Nanobody substitutions against a YopX domain protein

The chemical problem at this site is to cover greasy side chains without stranding the polar groups between them. The target, a YopX protein domain-containing protein from Sulfurimonas sp., presents exposed loops beside a short strand, mixing aromatic and aliphatic surface with hydrogen-bonding groups. All structures and binding outcomes here were computed rather than measured.

Target sequence: MNKELLLNRIQTPDGTFICSRSINDLEEYTDKNGQHYGVEGGLAYQKVLYDKNDYVDASIYTTDDFNTIRENIVWETYGIDGDDELKYVKIKDLELDHIENILILPFLSKTIEEILLSEIKFRK

Starting nanobody, numbered sequentially rather than by an antibody scheme: DVQLVESGGGSVQAGGSLRLSCAASGRPLSDLIVAWFRQAPGKEREFVVAIDLGDGETSYADSVKGRFTISVDNAKDTVYLQMNSLKPEDTAVYYCAAVLRSNPFNREFRYWGLGTQVTVSS

Predicted starting complex, target first:
């Protein structure tokens, strides 16, 4: 699998993670010492605001360890039939029948298809 | 924030044709993937066809390839399903559904119309 960005994320010195999930999503955080942090761009670009403050790039890529991917990458869902409230479900927490239903959706990205197939294999 | 209204259903003899319409509002069509699903009595809902309105890509279920065609009229914010060579097995309630293109990982359809009945008699 080619290296692709799965999560645009930084970690602040106090251990806080902040991430950007879409191109227009700017997530900001101010710690208890008044230091500001921001991340923007979703999967389209990676921009860190207030970049003179300390932070660590905590982004996740397709080439990362699969335990890291399955623990941190989420599926946004309104339930298997589209009739529940919005939820964010880690790949590791998706029910098998839900994964199978996602895999037959039209226009599913090959990257997501491969991750979900890897999760099925990982569970054995 | 997306509303979908189907129309064009009805009764037709086997071998006939119908055109379904799905009028969309609430967002530009170019933000959407639109699909048709159908459900016959006592059966699970099944995928028929989808179109990615950002790039024009289409995907058809094998059971309808060559007989059904999806198209769009951007001026009318309407997606059409042309159904030709209809069979009794195509009898179902047809639902228009949509999902936002903005999340490239998620293709679970969120927005649904109320459906339109198609009945094909032998």
């Amino acid at each position: 699998m080619n290296k692709e960005l799965l999560l645009n994320r930084i970690q602040t010195p106090d251990g806080t993670f902040i991430c950007s999930r879409s191109i227009n999503d700017l997530e900001e955080y101010t710690d208890k010492n008044g230091q500001h942090y921001g991340v923007e761009g979703g999967l389209a670009y990676q921009k860190v605001l207030y970049d003179k403050n300390d932070y660590v790039d905590a982004s996740i890529y397709t080439t990362d360890d699969f335990n890291t991917i399955r623990e941190n990458i989420v599926w946004e869902t309104y339930g298997i039939d589209g009739d529940d409230e919005l939820k964010y479900v880690k790949i590791k927490d998706l029910e098998l029948d839900h994964i199978e239903n996602i895999l037959i959706l039209p226009f599913l990205s090959k990257t997501i298809e491969e991750i979900l197939l890897s999760e099925i294999k990982f569970r054995k | 924030d997306v509303q979908l209204v189907e129309s064009g259903g009805g009764s037709v003899q086997a071998g006939g044709s119908l055109r379904l319409s799905c009028a969309a509002s609430g967002r530009p069509l170019s933000d959407l993937i639109v699909a048709w699903f159908r459900q016959a009595p006592g059966k699970e809902r099944e995928f028929v066809v989808a179109i990615d309105l950002g790039d024009g890509e289409t995907s058809y279920a094998d059971s309808v390839k060559g007989r059904f065609t999806i198209s769009v009229d951007n001026a009318k914010d309407t997606v059409y399903l042309q159904m030709n060579s209809l069979k009794p097995e195509d009898t179902a309630v047809y639902y228009c559904a949509a999902v936002l293109r903005s999340n490239p990982f998620n293709r679970e359809f969120r927005y649904w119309g109320l459906g339109t009945q198609v009945t094909v008699s032998s």

In the starting model, CDR3 lay along target residues W75 to Y78, while CDR1, CDR2 and framework residue F47 gathered around the target's P106 and F107. Each trial was compared with the working design, meaning the best one up to that point.

Trial 1. In the N106R variant, the predicted interaction with the target was weakened. The binder's N106, in CDR3, had rested against target W75 and hydrogen-bonded to the backbone of target E76. The variant could not be placed reliably, but arginine may simply be too long for a position so close to the strand.

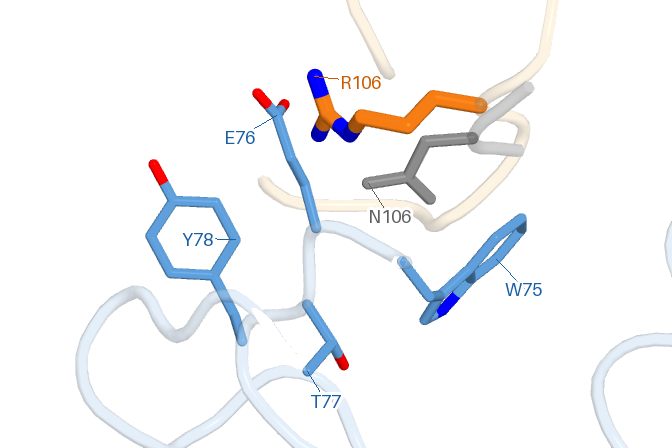
N106R overlaid on the earlier pose near target W75, E76, T77 and Y78, with the old side chain gray, the new one orange and target residues blue. Each close-up shows one of several predicted models, with close polar atoms joined by dashes; the text follows the consensus of the predictions, so the two can differ.

Trial 2. N103D+F109W was likely a setback for binding. In CDR3, N103 had hydrogen-bonded to target E76, and F109 had leaned on target P106. Aspartate would put a negative charge beside a glutamate, and tryptophan needs more room than phenylalanine. With no dependable pose, either could have been responsible.

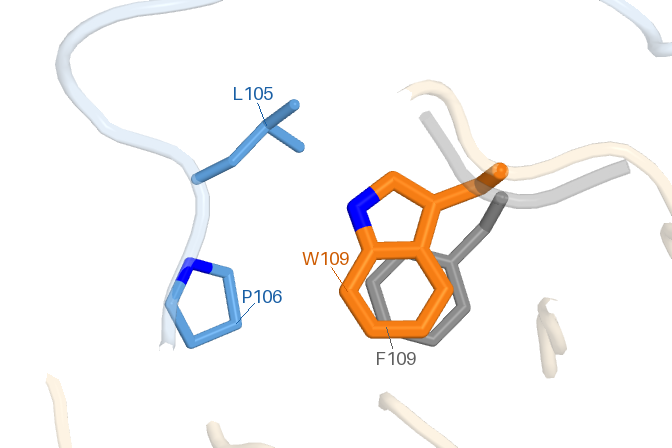
F109W beside target L105 and P106.

Trial 3. Against the working design, the D52R variant lost on predicted affinity. D52 was one of several CDR2 residues surrounding target F107. Arginine can stack on aromatic rings, but here it yielded no trustworthy pose, perhaps because it crowded its neighbors or disturbed the loop.

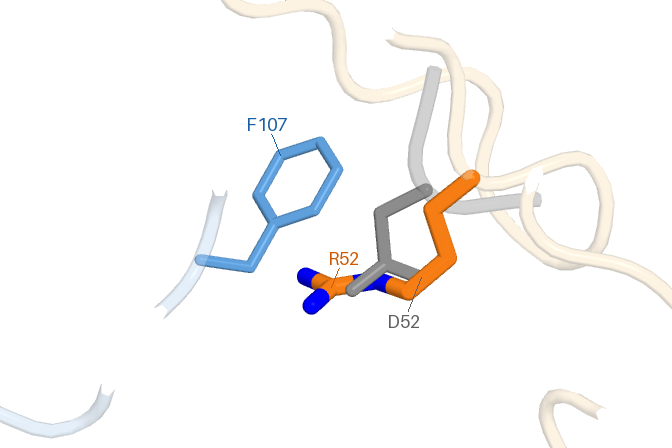
D52R next to target F107.

Trial 4. According to the prediction, R107K+E108P made the binder worse at holding the target. In CDR3, R107 had touched target L105 and F107, while E108 had hydrogen-bonded to target W75, T77 and H98. Proline cannot make those bonds and also restricts the backbone. That makes it the natural suspect, although the pose was uncertain and neither substitution was tested alone.

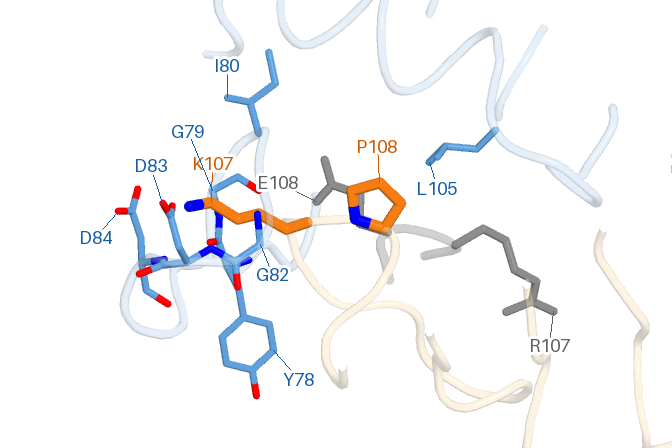
R107K+E108P overlaid on the earlier pose, with target Y78, G79, I80, G82, D83, D84 and L105.

Trial 5. For the F105D variant, predicted affinity fell. The binder's F105, in CDR3, had sat against target L43 and I112. No convincing pose emerged with aspartate, which would be expected to pay heavily for shedding water in such a hydrophobic patch.

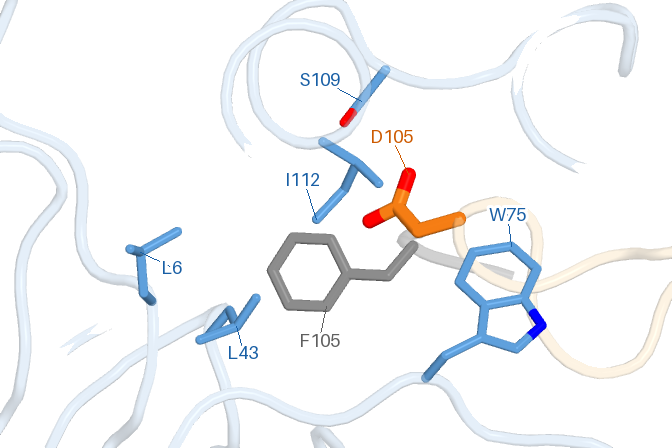
F105D among target L6, L43, W75, S109 and I112.

Trial 6. N106V+F109H probably impaired binding. Valine removed the polar side chain beside the backbone of target E76, and histidine offered target P106 a smaller, more polar ring. Both are plausible costs, but the variant's placement was unreliable and their effects could not be separated.

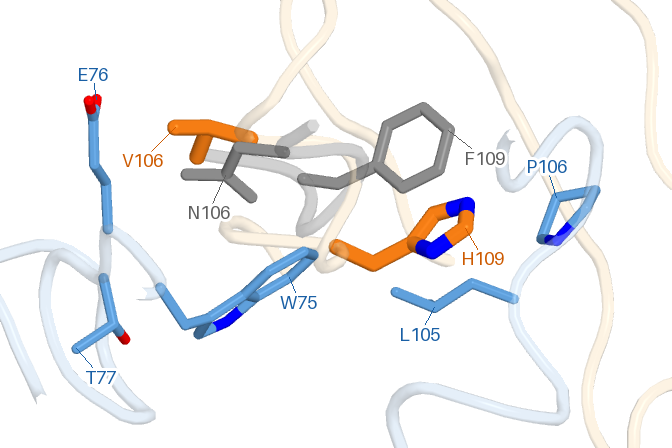
N106V+F109H with target W75, E76, T77, L105 and P106.

Trial 7. In the I33W+E57R variant, the modelled interaction was weakened. I33 in CDR1 and E57 in CDR2 had both flanked target F107. Two larger side chains, one with its charge reversed, may have left too little room for that ring, though there was no credible pose to confirm it.

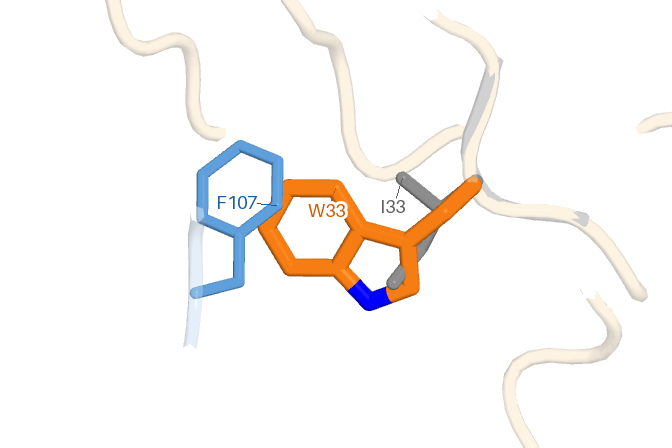
I33W overlaid on the earlier pose beside target F107.

Trial 8. D52T was likely a setback for binding, and its pose was unresolved. Threonine is close to aspartate in size, so length alone could not explain both substitutions at this position. The carboxylate may help shape CDR2, but the binder's contact with target F107 did not reveal why it mattered.

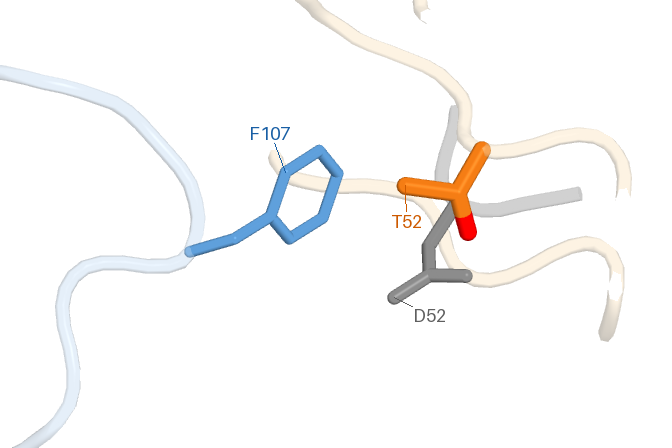
D52T next to target F107.

Trial 9. The S59N+S102D variant won on predicted affinity by a wide margin and became the working design. In CDR2, N59 touched target F107 just as serine had, and CDR3 position 102 made no steady contact before or after. The visible changes were elsewhere. The binder's F105 gained contacts with target I73 and W75, plus a backbone-to-backbone hydrogen bond with target E76. Meanwhile, binder N106 lost its hydrogen bond to that residue, and binder E108 left target L105. CDR3 may have settled better against the strand, but neither substitution could be credited individually.

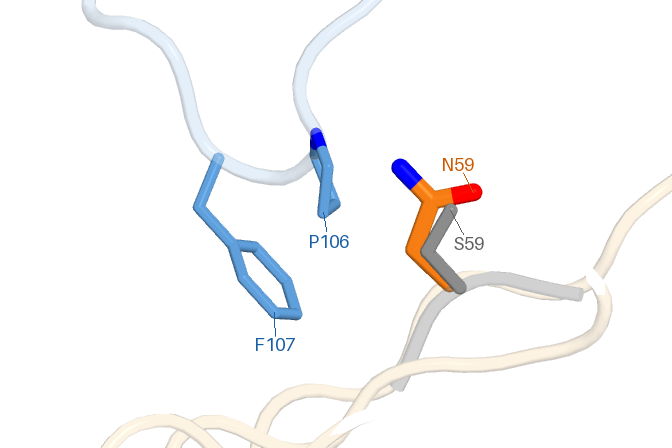
S59N beside target P106 and F107.

Trial 10. According to the prediction, E57W made the binder much worse at holding the target. Glutamate had lain against target F107, whereas tryptophan gave no reliable pose. As in trial 7, added bulk or the loss of negative charge may have upset the CDR2 surface around that ring.

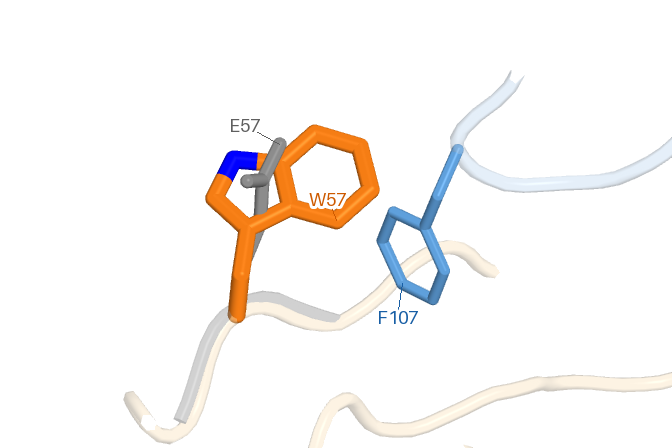
E57W overlaid on the earlier pose beside target F107.

Trial 11. For the F105Y+F109K variant, predicted affinity fell sharply. The binder's F105 had been nestled among target L43, I73, W75 and I112, where a tyrosine hydroxyl might lack a partner. Lysine also replaced the ring against target P106 with a flexible, charged chain. The uncertain pose left the blame unassigned.

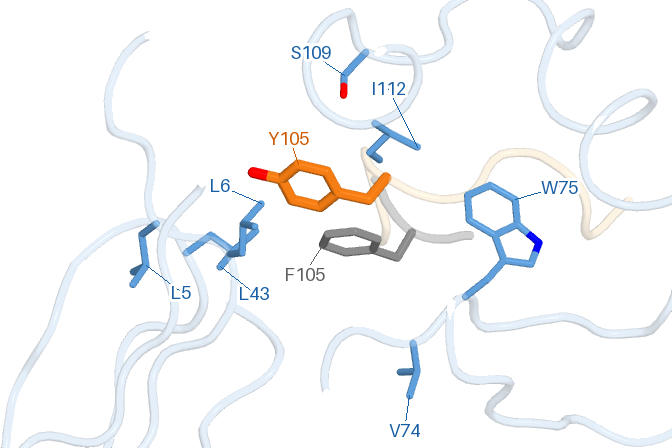
F105Y overlaid on the earlier pose among target L5, L6, L43, V74, W75, S109 and I112.

Trial 12. P104E+R110Q probably impaired binding. In CDR3, Q110 kept arginine's contacts with target Y78 and G82 but lost the hydrogen bond that R110 by then made to Y78. E104, like the proline before it, only grazed the target, and may have left the loop floppier. A new contact between binder F109 and target L105 apparently did not compensate.

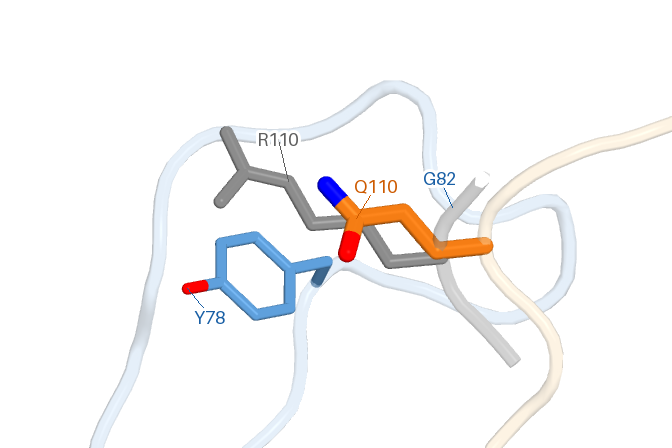
R110Q beside target Y78 and G82.

Trial 13. In the A50G+N106S variant, the predicted interaction was strengthened, and both substitutions were carried forward. In CDR2, A50 had touched target P106 and F107, while glycine merely brushed F107. S106 stayed against target E76 and restored the hydrogen bond to its backbone. Binder R107 also gained a hydrogen bond to the backbone of target F107, and binder E108 returned to target L105, although binder F105 lost target W75. A small polar residue at 106 would fit trials 1 and 6 too, but glycine's share remained unknown.

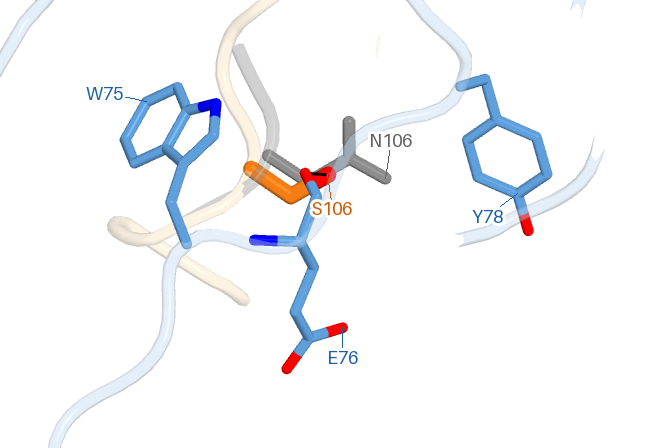
N106S beside target W75, E76 and Y78.

Trial 14. R107Q was likely an improvement in binding and joined the working design. Arginine had touched target W75 and hydrogen-bonded to the backbone of target F107, whereas glutamine only skimmed those residues and target L105. Binder N59 gained contact with target P106, and binder E108 lost target L105 again. These contacts did not explain the gain, though a shorter, neutral side chain might be easier to accommodate.

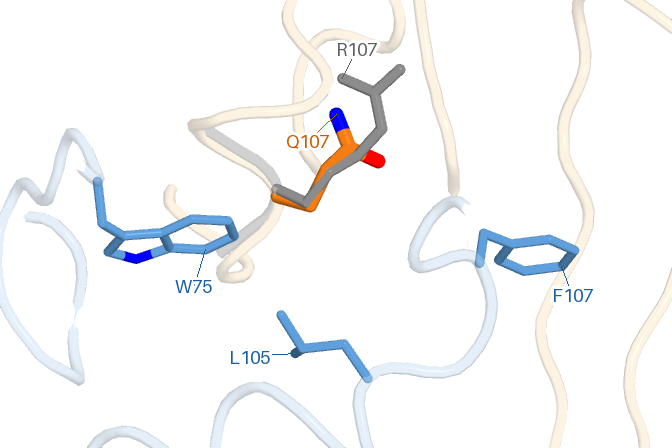
R107Q near target W75, L105 and F107.

Trial 15. The F105L variant won on predicted affinity and was kept. Leucine gave up phenylalanine's contacts with target L6 and L43, retained target I73 and I112, and picked up target W75. The backbone bond to target E76 survived, and binder N103 gained a hydrogen bond to the backbone of target R21. Given the aspartate and tyrosine trials, this patch seemed to favor a compact hydrophobic residue.

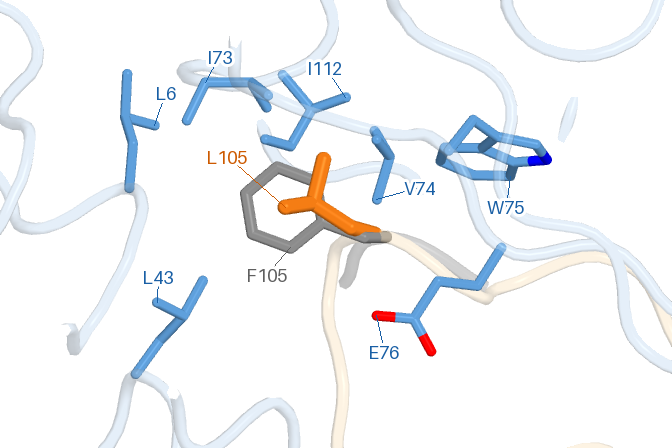
F105L among target L6, L43, I73, V74, W75, E76 and I112.

The best design overall was A50G+S59N+S102D+F105L+N106S+R107Q, predicted to bind far better than the start and with a confidently modelled interface.

Final sequence: DVQLVESGGGSVQAGGSLRLSCAASGRPLSDLIVAWFRQAPGKEREFVVGIDLGDGETNYADSVKGRFTISVDNAKDTVYLQMNSLKPEDTAVYYCAAVLRDNPLSQEFRYWGLGTQVTVSS

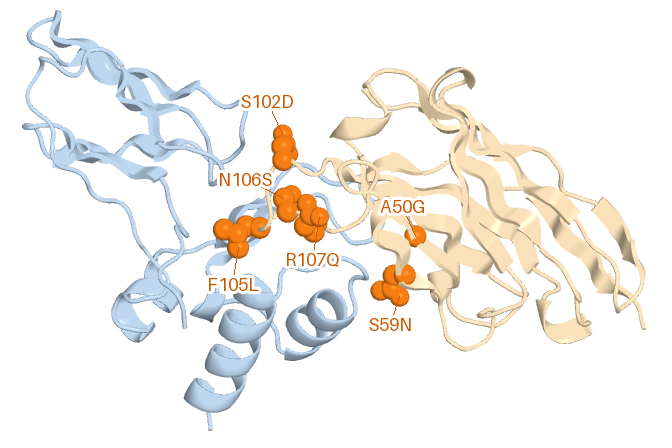
The final complex, with the target pale blue, the binder pale orange and side chains that differ from the start as orange spheres.

The predictions favor a CDR3 that fits closely along the target's strand. Binder position 105 suits leucine, touching target I73, W75 and I112 while its backbone pairs with target E76. Binder N103 and a small polar S106 also hydrogen-bond to E76, and neutral glutamine is preferred over arginine at 107. Binder E108 supplies hydrogen bonds to target W75, T77 and H98, and binder R110 supplies one to target Y78. In the final model, binder D102 also meets target S22 and I23, and framework R45 forms a salt bridge with target D81.

Around target P106 and F107, the predictions favor keeping binder I33, F47, D52, E57, N59 and F109, although F47 was never varied and I33, N59 and F109 were tested only in paired substitutions. They argue against charge at binder position 105, a long side chain at 106, bulk at 57, and arginine or threonine at 52.